# Shaping a minibinder against integration host factor subunit beta

## The target and its site

The target is the beta subunit of integration host factor, a bacterial protein that binds and bends DNA.

Target sequence: MTKADIVDILAEGTGLTKLETAAVVDGMIATISYALKKGEPVDLRGFGRFHTVHRAPRKGRNPKTGIEVPIPARKMPAFRVSKHLRDFVNESPEEETKFEFNE

The site is helical and consists of target Lys3 and a stretch from Leu19 to Tyr34. Small residues (Ala22, Ala23, Gly27 and Ala30) lie among the larger Leu19, Val24, Ile29 and Tyr34, the polar Thr31 and Ser33, and the acidic Glu20 and Asp26.

The binder is an 80-residue miniprotein with three helices, and at the outset it cannot be placed reliably on the target.

Starting sequence: GPDEEELSELQLELSYYVVDFTPKVMEDPKKIDEALKEFEKSVEEIIKQNPKFKKELEEYAAVYRRIVQRVIEKERAKMQ

Computed backbone of the complex, before any changes:
Amino acid sequence: MTKADIVDILAEGTGLTKLETAAVVDGMIATISYALKKGEPVDLRGFGRFHTVHRAPRKGRNPKTGIEVPIPARKMPAFRVSKHLRDFVNESPEEETKFEFNE
Amino acid sequence: GPDEEELSELQLELSYYVVDFTPKVMEDPKKIDEALKEFEKSVEEIIKQNPKFKKELEEYAAVYRRIVQRVIEKERAKMQ
Repeated sequence: MTKADIVDILAEGTGLTKLETAAVVDGMIATISYALKKGEPVDLRGFGRFHTVHRAPRKGRNPKTGIEVPIPARKMPAFRVSKHLRDFVNESPEEETKFEFNE
Repeated sequence: GPDEEELSELQLELSYYVVDFTPKVMEDPKKIDEALKEFEKSVEEIIKQNPKFKKELEEYAAVYRRIVQRVIEKERAKMQ
């Protein structure tokens, strides 16, 4: 599923054009990205929390040459799934049917 | 294709101009004129740099101009 697929689903029932819908979807992505750039977490209750983790500078090694190379400090975007989303994903009725084939 | 992917990235870039605009105006409505100038300059620049997608970018920018204008109207109404 792509951004274009999401736009198609949302535009179908809302009466917004695809262009307007795409602008809102892009706006959501940009808002989250900008908040994370500023070190501000984004909480979407029932879905999850976007945040950053700080990765300290370290040294790596080129596997072909063995030469040590520096790896700079980084801010790393991360996502913490809510309990509600985790539980929702596991409400599949398919789990009840998959035991019909046990001998 | 490559053109569709390139256009999608430019459209996302346009959305950042609105994300930059809206909090500035909400935080300090006296900055509306300055923030609008910066927004329009950014929109003009991305279209100028990408003449291949001029029509598509102008259409997309028109959506964001309506959003920006609505933000301005809401914030000015609060000052009254």

Every structure and binding outcome here comes from computation rather than experiment. Each variant is made from the baseline, meaning the best design so far, and its mutations are carried forward only if it replaces that baseline.

## Binder helices 1 and 3

The predicted affinity conferred by Y60F trails that of the baseline. This helix 3 mutation keeps the aromatic ring and removes only its hydroxyl. Neither design has a dependable binding geometry, so contacts cannot explain the loss, but so small a change suggests that the hydroxyl is useful.

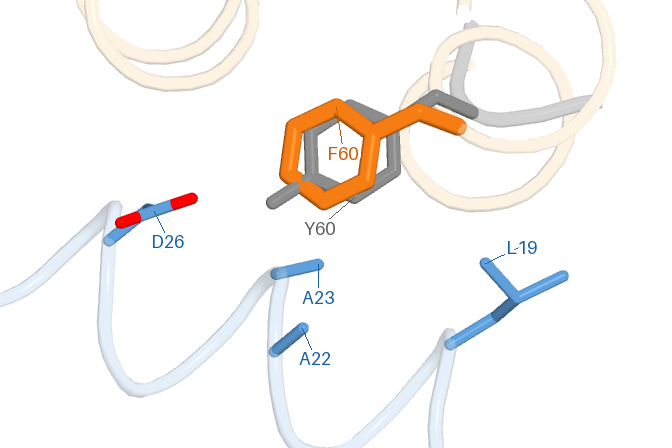
Binder mutation Y60F is shown with the old side chain in gray, the new one in orange, and target Leu19, Ala22, Ala23 and Asp26 in blue. Dashes in these pictures mark polar contacts in a single prediction; the description keeps to bonds found in a majority of the models.

With E6R, the binder is predicted to bind about as strongly as the baseline. Reversing this charge near the start of helix 1 leaves the binder's placement unresolved, and Glu6 stays.

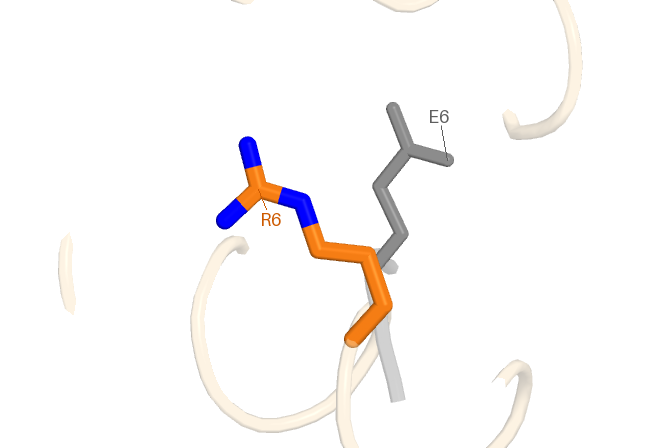
Binder mutation E6R is shown with no target residue near enough to draw.

Given V19A and R66K, the model expects essentially unaltered binding. This variant does settle into a defined position, with Ala19 of helix 1 against target Ala30 and Tyr34, while Lys66 of helix 3 finds no lasting partner. A clearer geometry need not mean a better design, and neither mutation is kept.

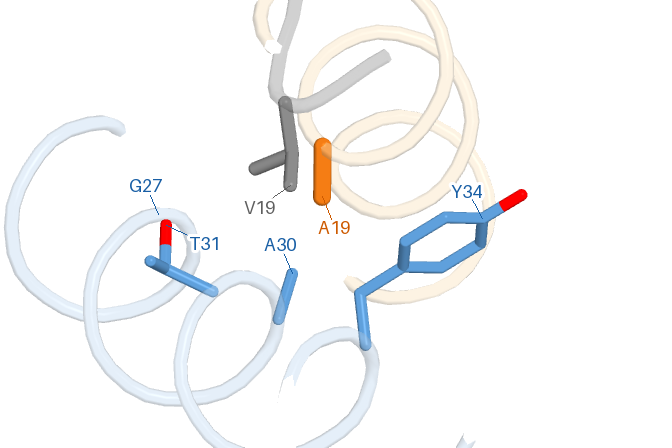
Binder mutation V19A is shown with target Gly27, Ala30, Thr31 and Tyr34.

Together, Y16N and Y64F reduce predicted binding. The first replaces an aromatic ring on helix 1 with a short amide, and the second removes a hydroxyl on helix 3. With no trustworthy complex before or after, the cost cannot be traced to either.

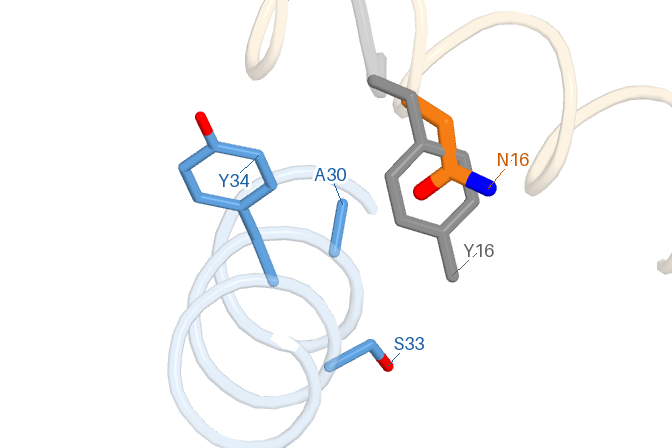
Binder mutation Y16N is shown with target Ala30, Ser33 and Tyr34.

For V63N, the computed verdict is weaker binding. The binder's placement remains uncertain, but exchanging a branched hydrocarbon for an amide plausibly removes useful nonpolar surface. Asparagine is also a poor helix former.

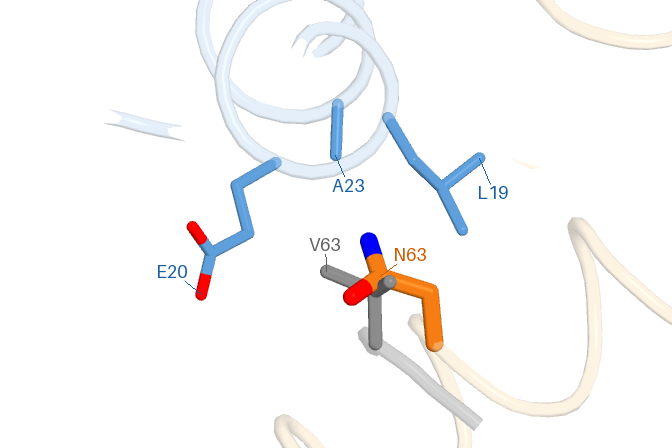
Binder mutation V63N is shown with target Leu19, Glu20 and Ala23.

## The surfaces around target Tyr34 and Ala23

The combination of V18Y, P23L and I46L has a favorable predicted effect on binding. The binder now takes a defined position, with Leu23 of helix 1 resting against target Tyr34. Neither Tyr18 on the same helix nor Leu46 on helix 2 makes a persistent target contact.

Leucine offers a nonpolar surface to the tyrosine ring and restores the backbone NH that proline lacks, which may steady helix 1. These three mutations are not separated here, however, and all pass into the new baseline.

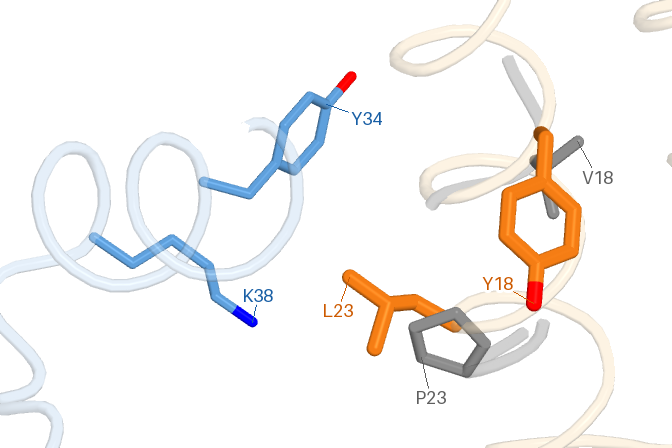
Binder mutations P23L and V18Y are shown with target Tyr34 and Lys38.

The affinity modelled for Y16E with Y60F falls below the baseline's. In the baseline, binder Tyr16 lies across target Ala30, Ser33 and Tyr34 and hydrogen-bonds to Ser33. Binder Tyr60 meets target Leu19, Ala22 and Ala23, and hydrogen-bonds to Asp26 and the backbone of both alanines.

The variant has no reliable placement. Glutamate cannot reproduce a broad aromatic face, and phenylalanine lacks the hydroxyl for those hydrogen bonds, which may also explain the earlier result for Y60F alone.

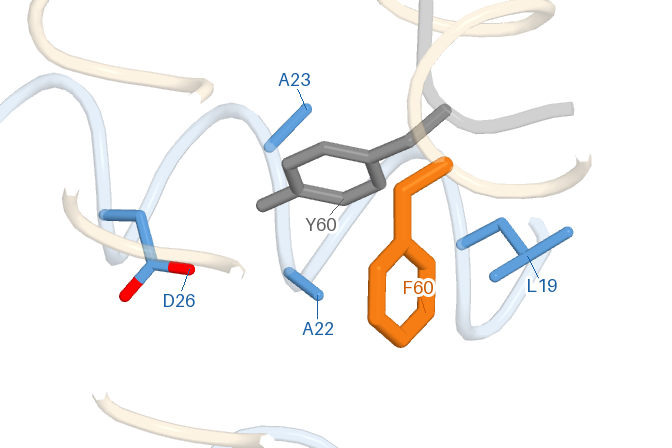
Binder mutation Y60F is shown with target Leu19, Ala22, Ala23 and Asp26.

Given Y16T and V63W, the model expects greatly diminished binding. Threonine is too short to cover the patch under binder Tyr16. Tryptophan adds considerable bulk where binder Val63 fits against target Leu19 and Glu20. A gap at one end of the site, crowding at the other, or both could explain why the complex loses its definition.

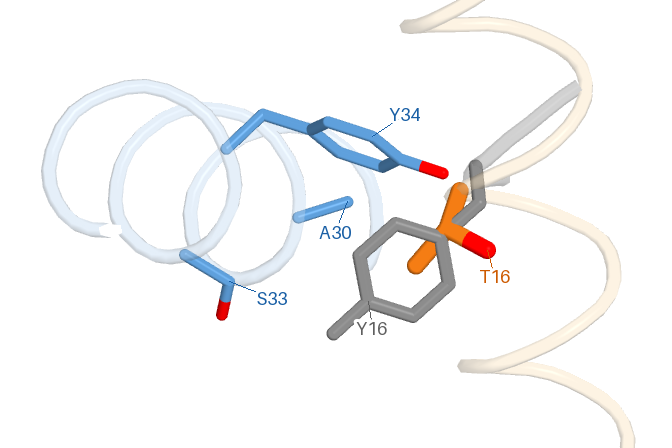
Binder mutation Y16T is shown with target Ala30, Ser33 and Tyr34.

In combination, Q11H, V19N and Y60V sharply reduce predicted binding. Binder Gln11 only grazes target Asp26 in the baseline, whereas Val19 gives target Ala30 and Tyr34 a nonpolar partner. The variant makes that partner polar and removes both the ring and hydroxyl of binder Tyr60. These are plausible reasons why it no longer docks reliably, though none is isolated.

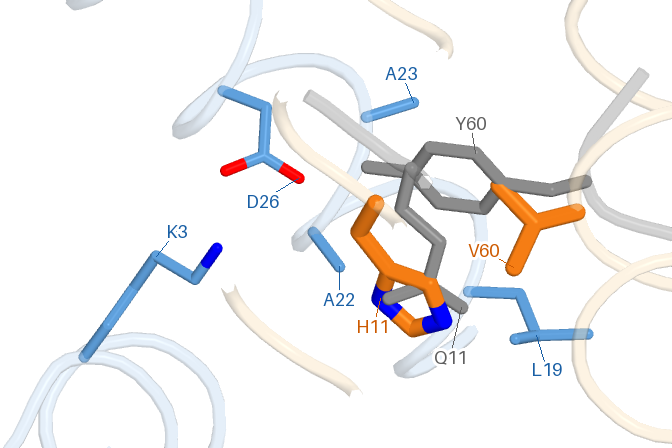
Binder mutations Y60V and Q11H are shown with target Lys3, Leu19, Ala22, Ala23 and Asp26.

## A binder loop and the face of helix 1

The K30R variant is expected to bind about as well as the baseline. This loop position keeps its positive charge, and neither side chain engages the target consistently. Binder Lys30 stays.

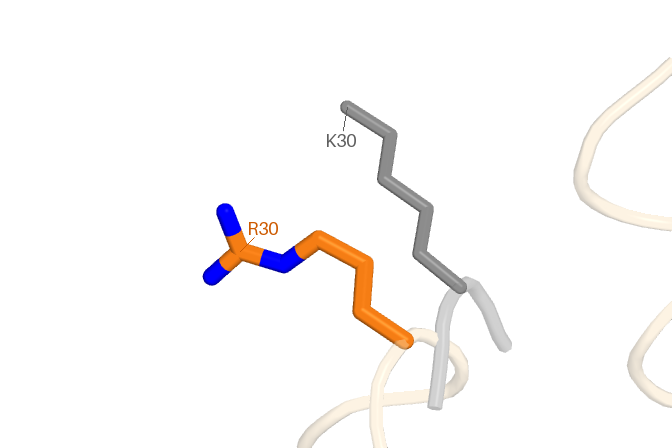
Binder mutation K30R is shown with no target residue within drawing range.

L23Q does not appreciably alter predicted binding. Where binder Leu23 rests on target Tyr34, glutamine only brushes Tyr34 and Lys38, and binder Asp20 also loses its contact with that tyrosine. Leucine is retained, but its packing appears dispensable. If position 23 contributed to the earlier gain, removing proline may have mattered more than adding leucine.

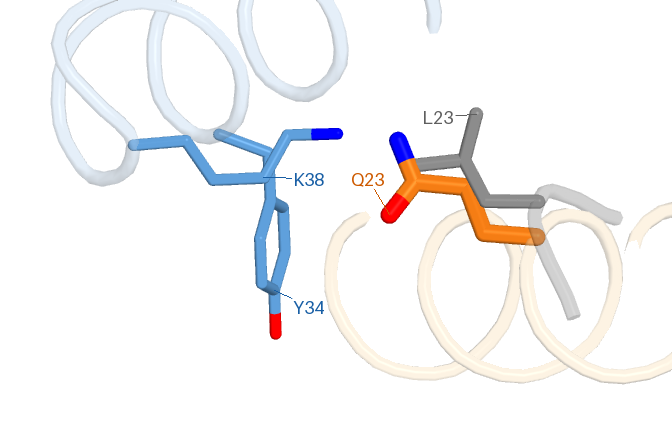
Binder mutation L23Q is shown with target Tyr34 and Lys38.

For L12K, computed binding holds steady. Binder Leu12 lies against target Asp26 and Ile29, whereas lysine makes only a glancing contact with Asp26 and forms no salt bridge despite its opposite charge. Binder Tyr18 gains a contact with target Gly27, perhaps offsetting the loss. The baseline keeps leucine.

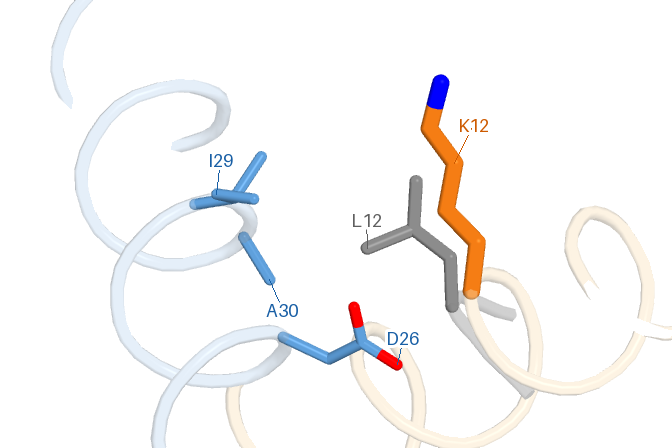
Binder mutation L12K is shown with target Asp26, Ile29 and Ala30.

## Around target Lys3, Glu20 and Asp26

The predicted effect of S8Q, V63Y and Y64R on binding is unfavorable. In the baseline, binder Ser8 hydrogen-bonds to target Lys3, Val63 meets target Leu19 and Glu20, and Tyr64 lies against target Ala23 and bonds to its backbone. Changing all three leaves the placement uncertain. Crowding at position 63 is one possible cause, as with tryptophan.

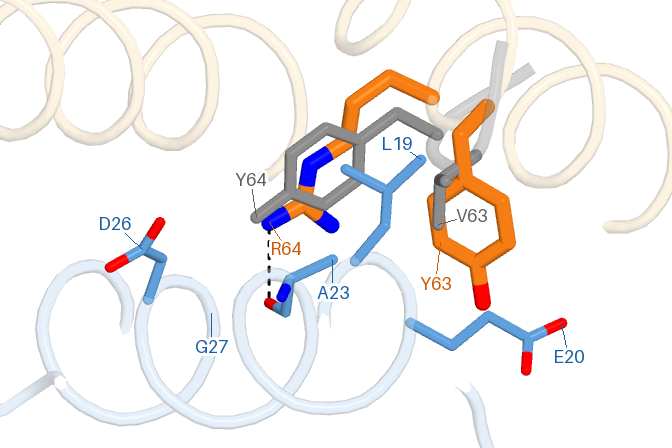
Binder mutations V63Y and Y64R are shown with target Leu19, Glu20, Ala23, Asp26 and Gly27.

The predicted affinity conferred by S15H and V63R falls far short of the baseline's. Binder Ser15 sits against target Asp26, where an imidazole ring may not fit. Arginine at position 63 could in principle pair with target Glu20, but it sacrifices valine's compact nonpolar shape. No dependable complex remains to distinguish these effects.

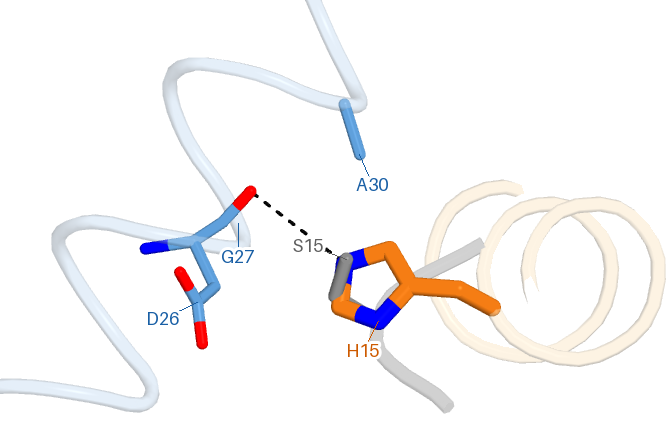
Binder mutation S15H is shown with target Asp26, Gly27 and Ala30.

With Q11M, the binder is predicted to bind more strongly, and this variant becomes the baseline. Glutamine at this helix 1 position only skims target Asp26, while methionine lightly touches Leu19 and Ala22 as well. The backbone of binder Ser8 also gains a hydrogen bond to target Lys3. A flexible nonpolar chain probably suits the leucine and alanine better than an amide does, although such light contacts are only a partial explanation.

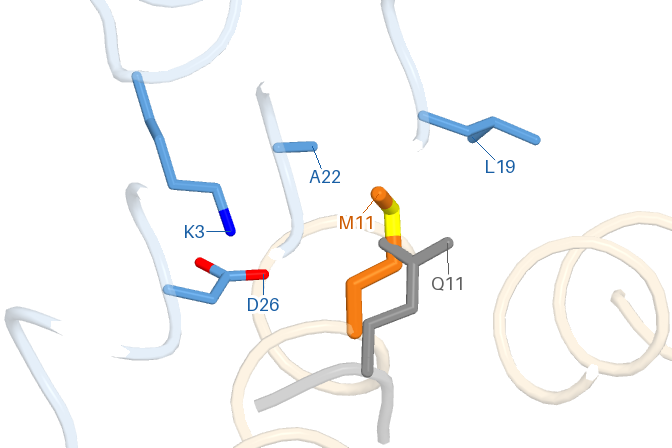
Binder mutation Q11M is shown with target Lys3, Leu19, Ala22 and Asp26.

Given S15A and M79L, the model expects improved binding, and both are carried forward. Binder Ala15 still sits against target Asp26 but loses serine's hydrogen bond to that residue's backbone. The bond between the binder's Ser8 backbone and target Lys3 also disappears, and position 79, at the end of helix 3, has no regular target partner before or after.

The contacts therefore do not explain the gain. Alanine's strong preference for helices may help, but a contribution from Leu79 cannot be excluded.

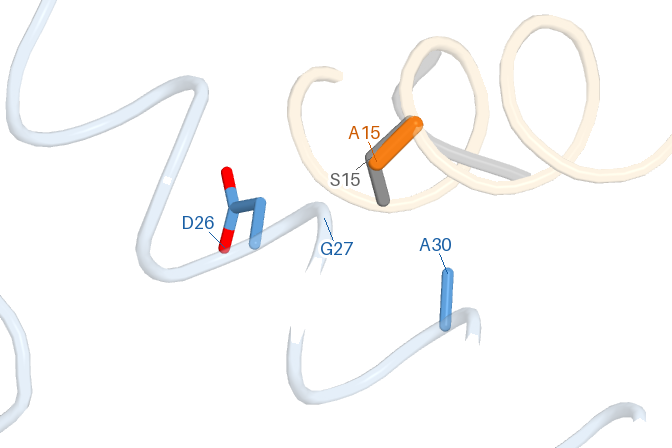
Binder mutation S15A is shown with target Asp26, Gly27 and Ala30.

## Along the target helix from Leu19 to Tyr34

Together, L12F and R66L greatly reduce predicted binding. Binder Leu12 contacts target Asp26 and Ile29, whereas phenylalanine covers Ile29, Ala30 and Ser33. Binder Tyr16 loses its contacts with those last two residues, including its hydrogen bond, which suggests that the new ring displaces it. Leu66 also gives up arginine's faint contact with target Glu20, so either mutation may contribute.

Binder Asp20 gains a hydrogen bond to target Tyr34, and binder Tyr60 and Val63 pick up contacts with target Leu19, but these do not compensate.

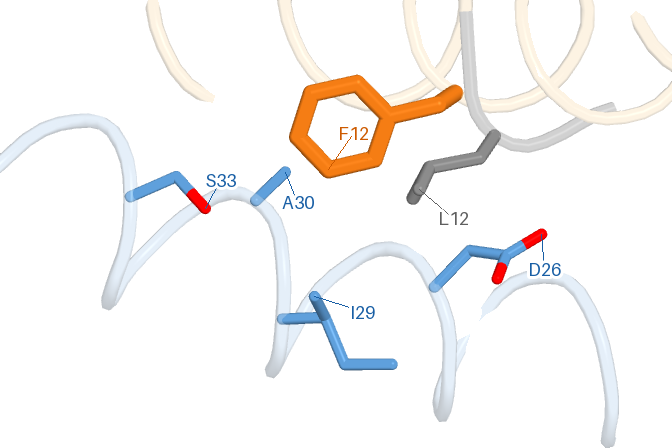
Binder mutation L12F is shown with target Asp26, Ile29, Ala30 and Ser33.

For Y60V with R66E, the computed verdict is much weaker binding. Valine scarcely reaches target Leu19 and loses all of tyrosine's packing and hydrogen bonds around target Ala22, Ala23 and Asp26. Binder Glu66 loses the light contact with target Glu20 and may be repelled by it. The result agrees with every earlier replacement of Tyr60, though the charge reversal may share responsibility.

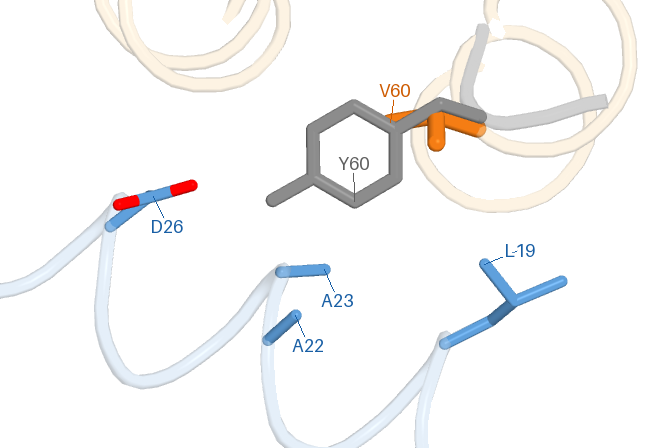
Binder mutation Y60V is shown with target Leu19, Ala22, Ala23 and Asp26.

Y64E has a favorable predicted effect on binding and enters the baseline. Binder Tyr64 lies against target Ala23 and hydrogen-bonds to its backbone, while glutamate makes no sustained target contact. Binder Tyr18 now bonds to that backbone instead, and the backbones of binder Ser8 and Tyr16 gain hydrogen bonds to target Lys3 and Tyr34, respectively.

The tyrosines at 18 and 64 may have competed for one patch, so that a smaller residue at 64 lets helix 1 seat better. The phenylalanine and arginine tried earlier are both bulky, which fits this reading, although each came with other mutations.

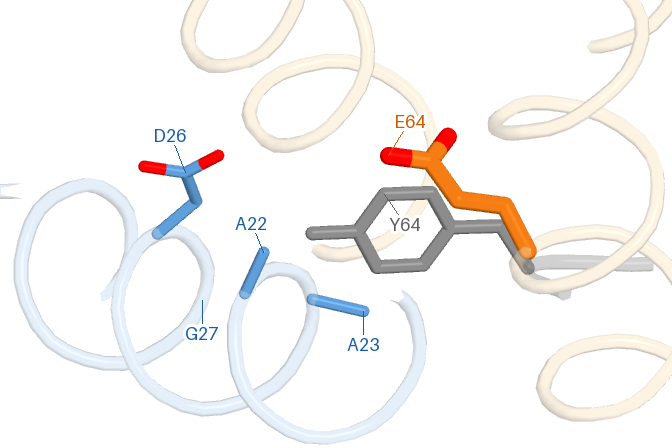
Binder mutation Y64E is shown with target Ala22, Ala23, Asp26 and Gly27.

## The whole interface

The best design carries Q11M, S15A, V18Y, P23L, I46L, Y64E and M79L. It is predicted to bind far better than the starting design, and its interface is modelled with confidence.

Final sequence: GPDEEELSELMLELAYYYVDFTLKVMEDPKKIDEALKEFEKSVEELIKQNPKFKKELEEYAAVERRIVQRVIEKERAKLQ

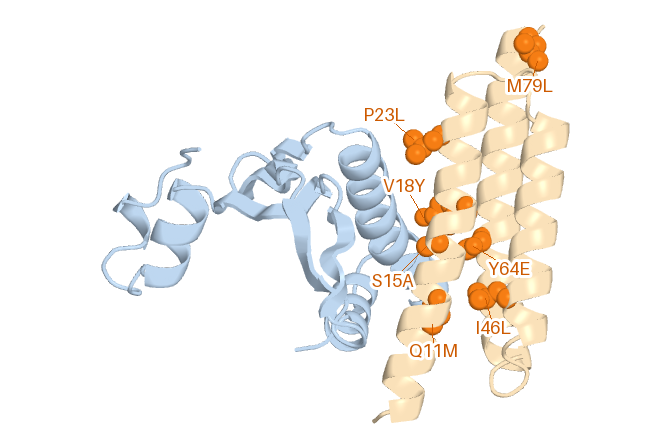
The final complex is shown with the target in pale blue, the binder in pale orange, and side chains that differ from the start as orange spheres.

The predictions favor a binder that lays tyrosines over the target's small residues, where a ring can approach closely and a hydroxyl can find a partner. Binder Tyr60 has the clearest support, covering target Ala22 and Ala23 while bonding to their backbone and to Asp26. Binder Tyr16 spans target Ala30, Ser33 and Tyr34, and binder Tyr18 covers target Ala23 and Gly27, though neither position is tested alone.

Around these rings, the predictions favor small or medium nonpolar side chains. Binder Ala15 meets target Asp26, Leu12 meets target Asp26 and Ile29, Val19 lies over target Gly27, Ala30, Thr31 and Tyr34, and Val63 meets target Leu19 and Glu20. Methionine is preferred to glutamine at binder position 11, and glutamate to tyrosine at 64. At the edges, binder Ser8 hydrogen-bonds to target Lys3, Arg66 forms a salt bridge with target Glu20, and Asp20 and Leu23 rest against target Tyr34. Glutamine at 23 and lysine at 12 are tolerated.

The predictions argue most directly against removing the hydroxyl of binder Tyr60 or putting asparagine at 63. On the less certain evidence of combined mutations, they also disfavor replacing Tyr16, adding bulky rings at 12, 15 or 63, and giving up the positive charge at 66.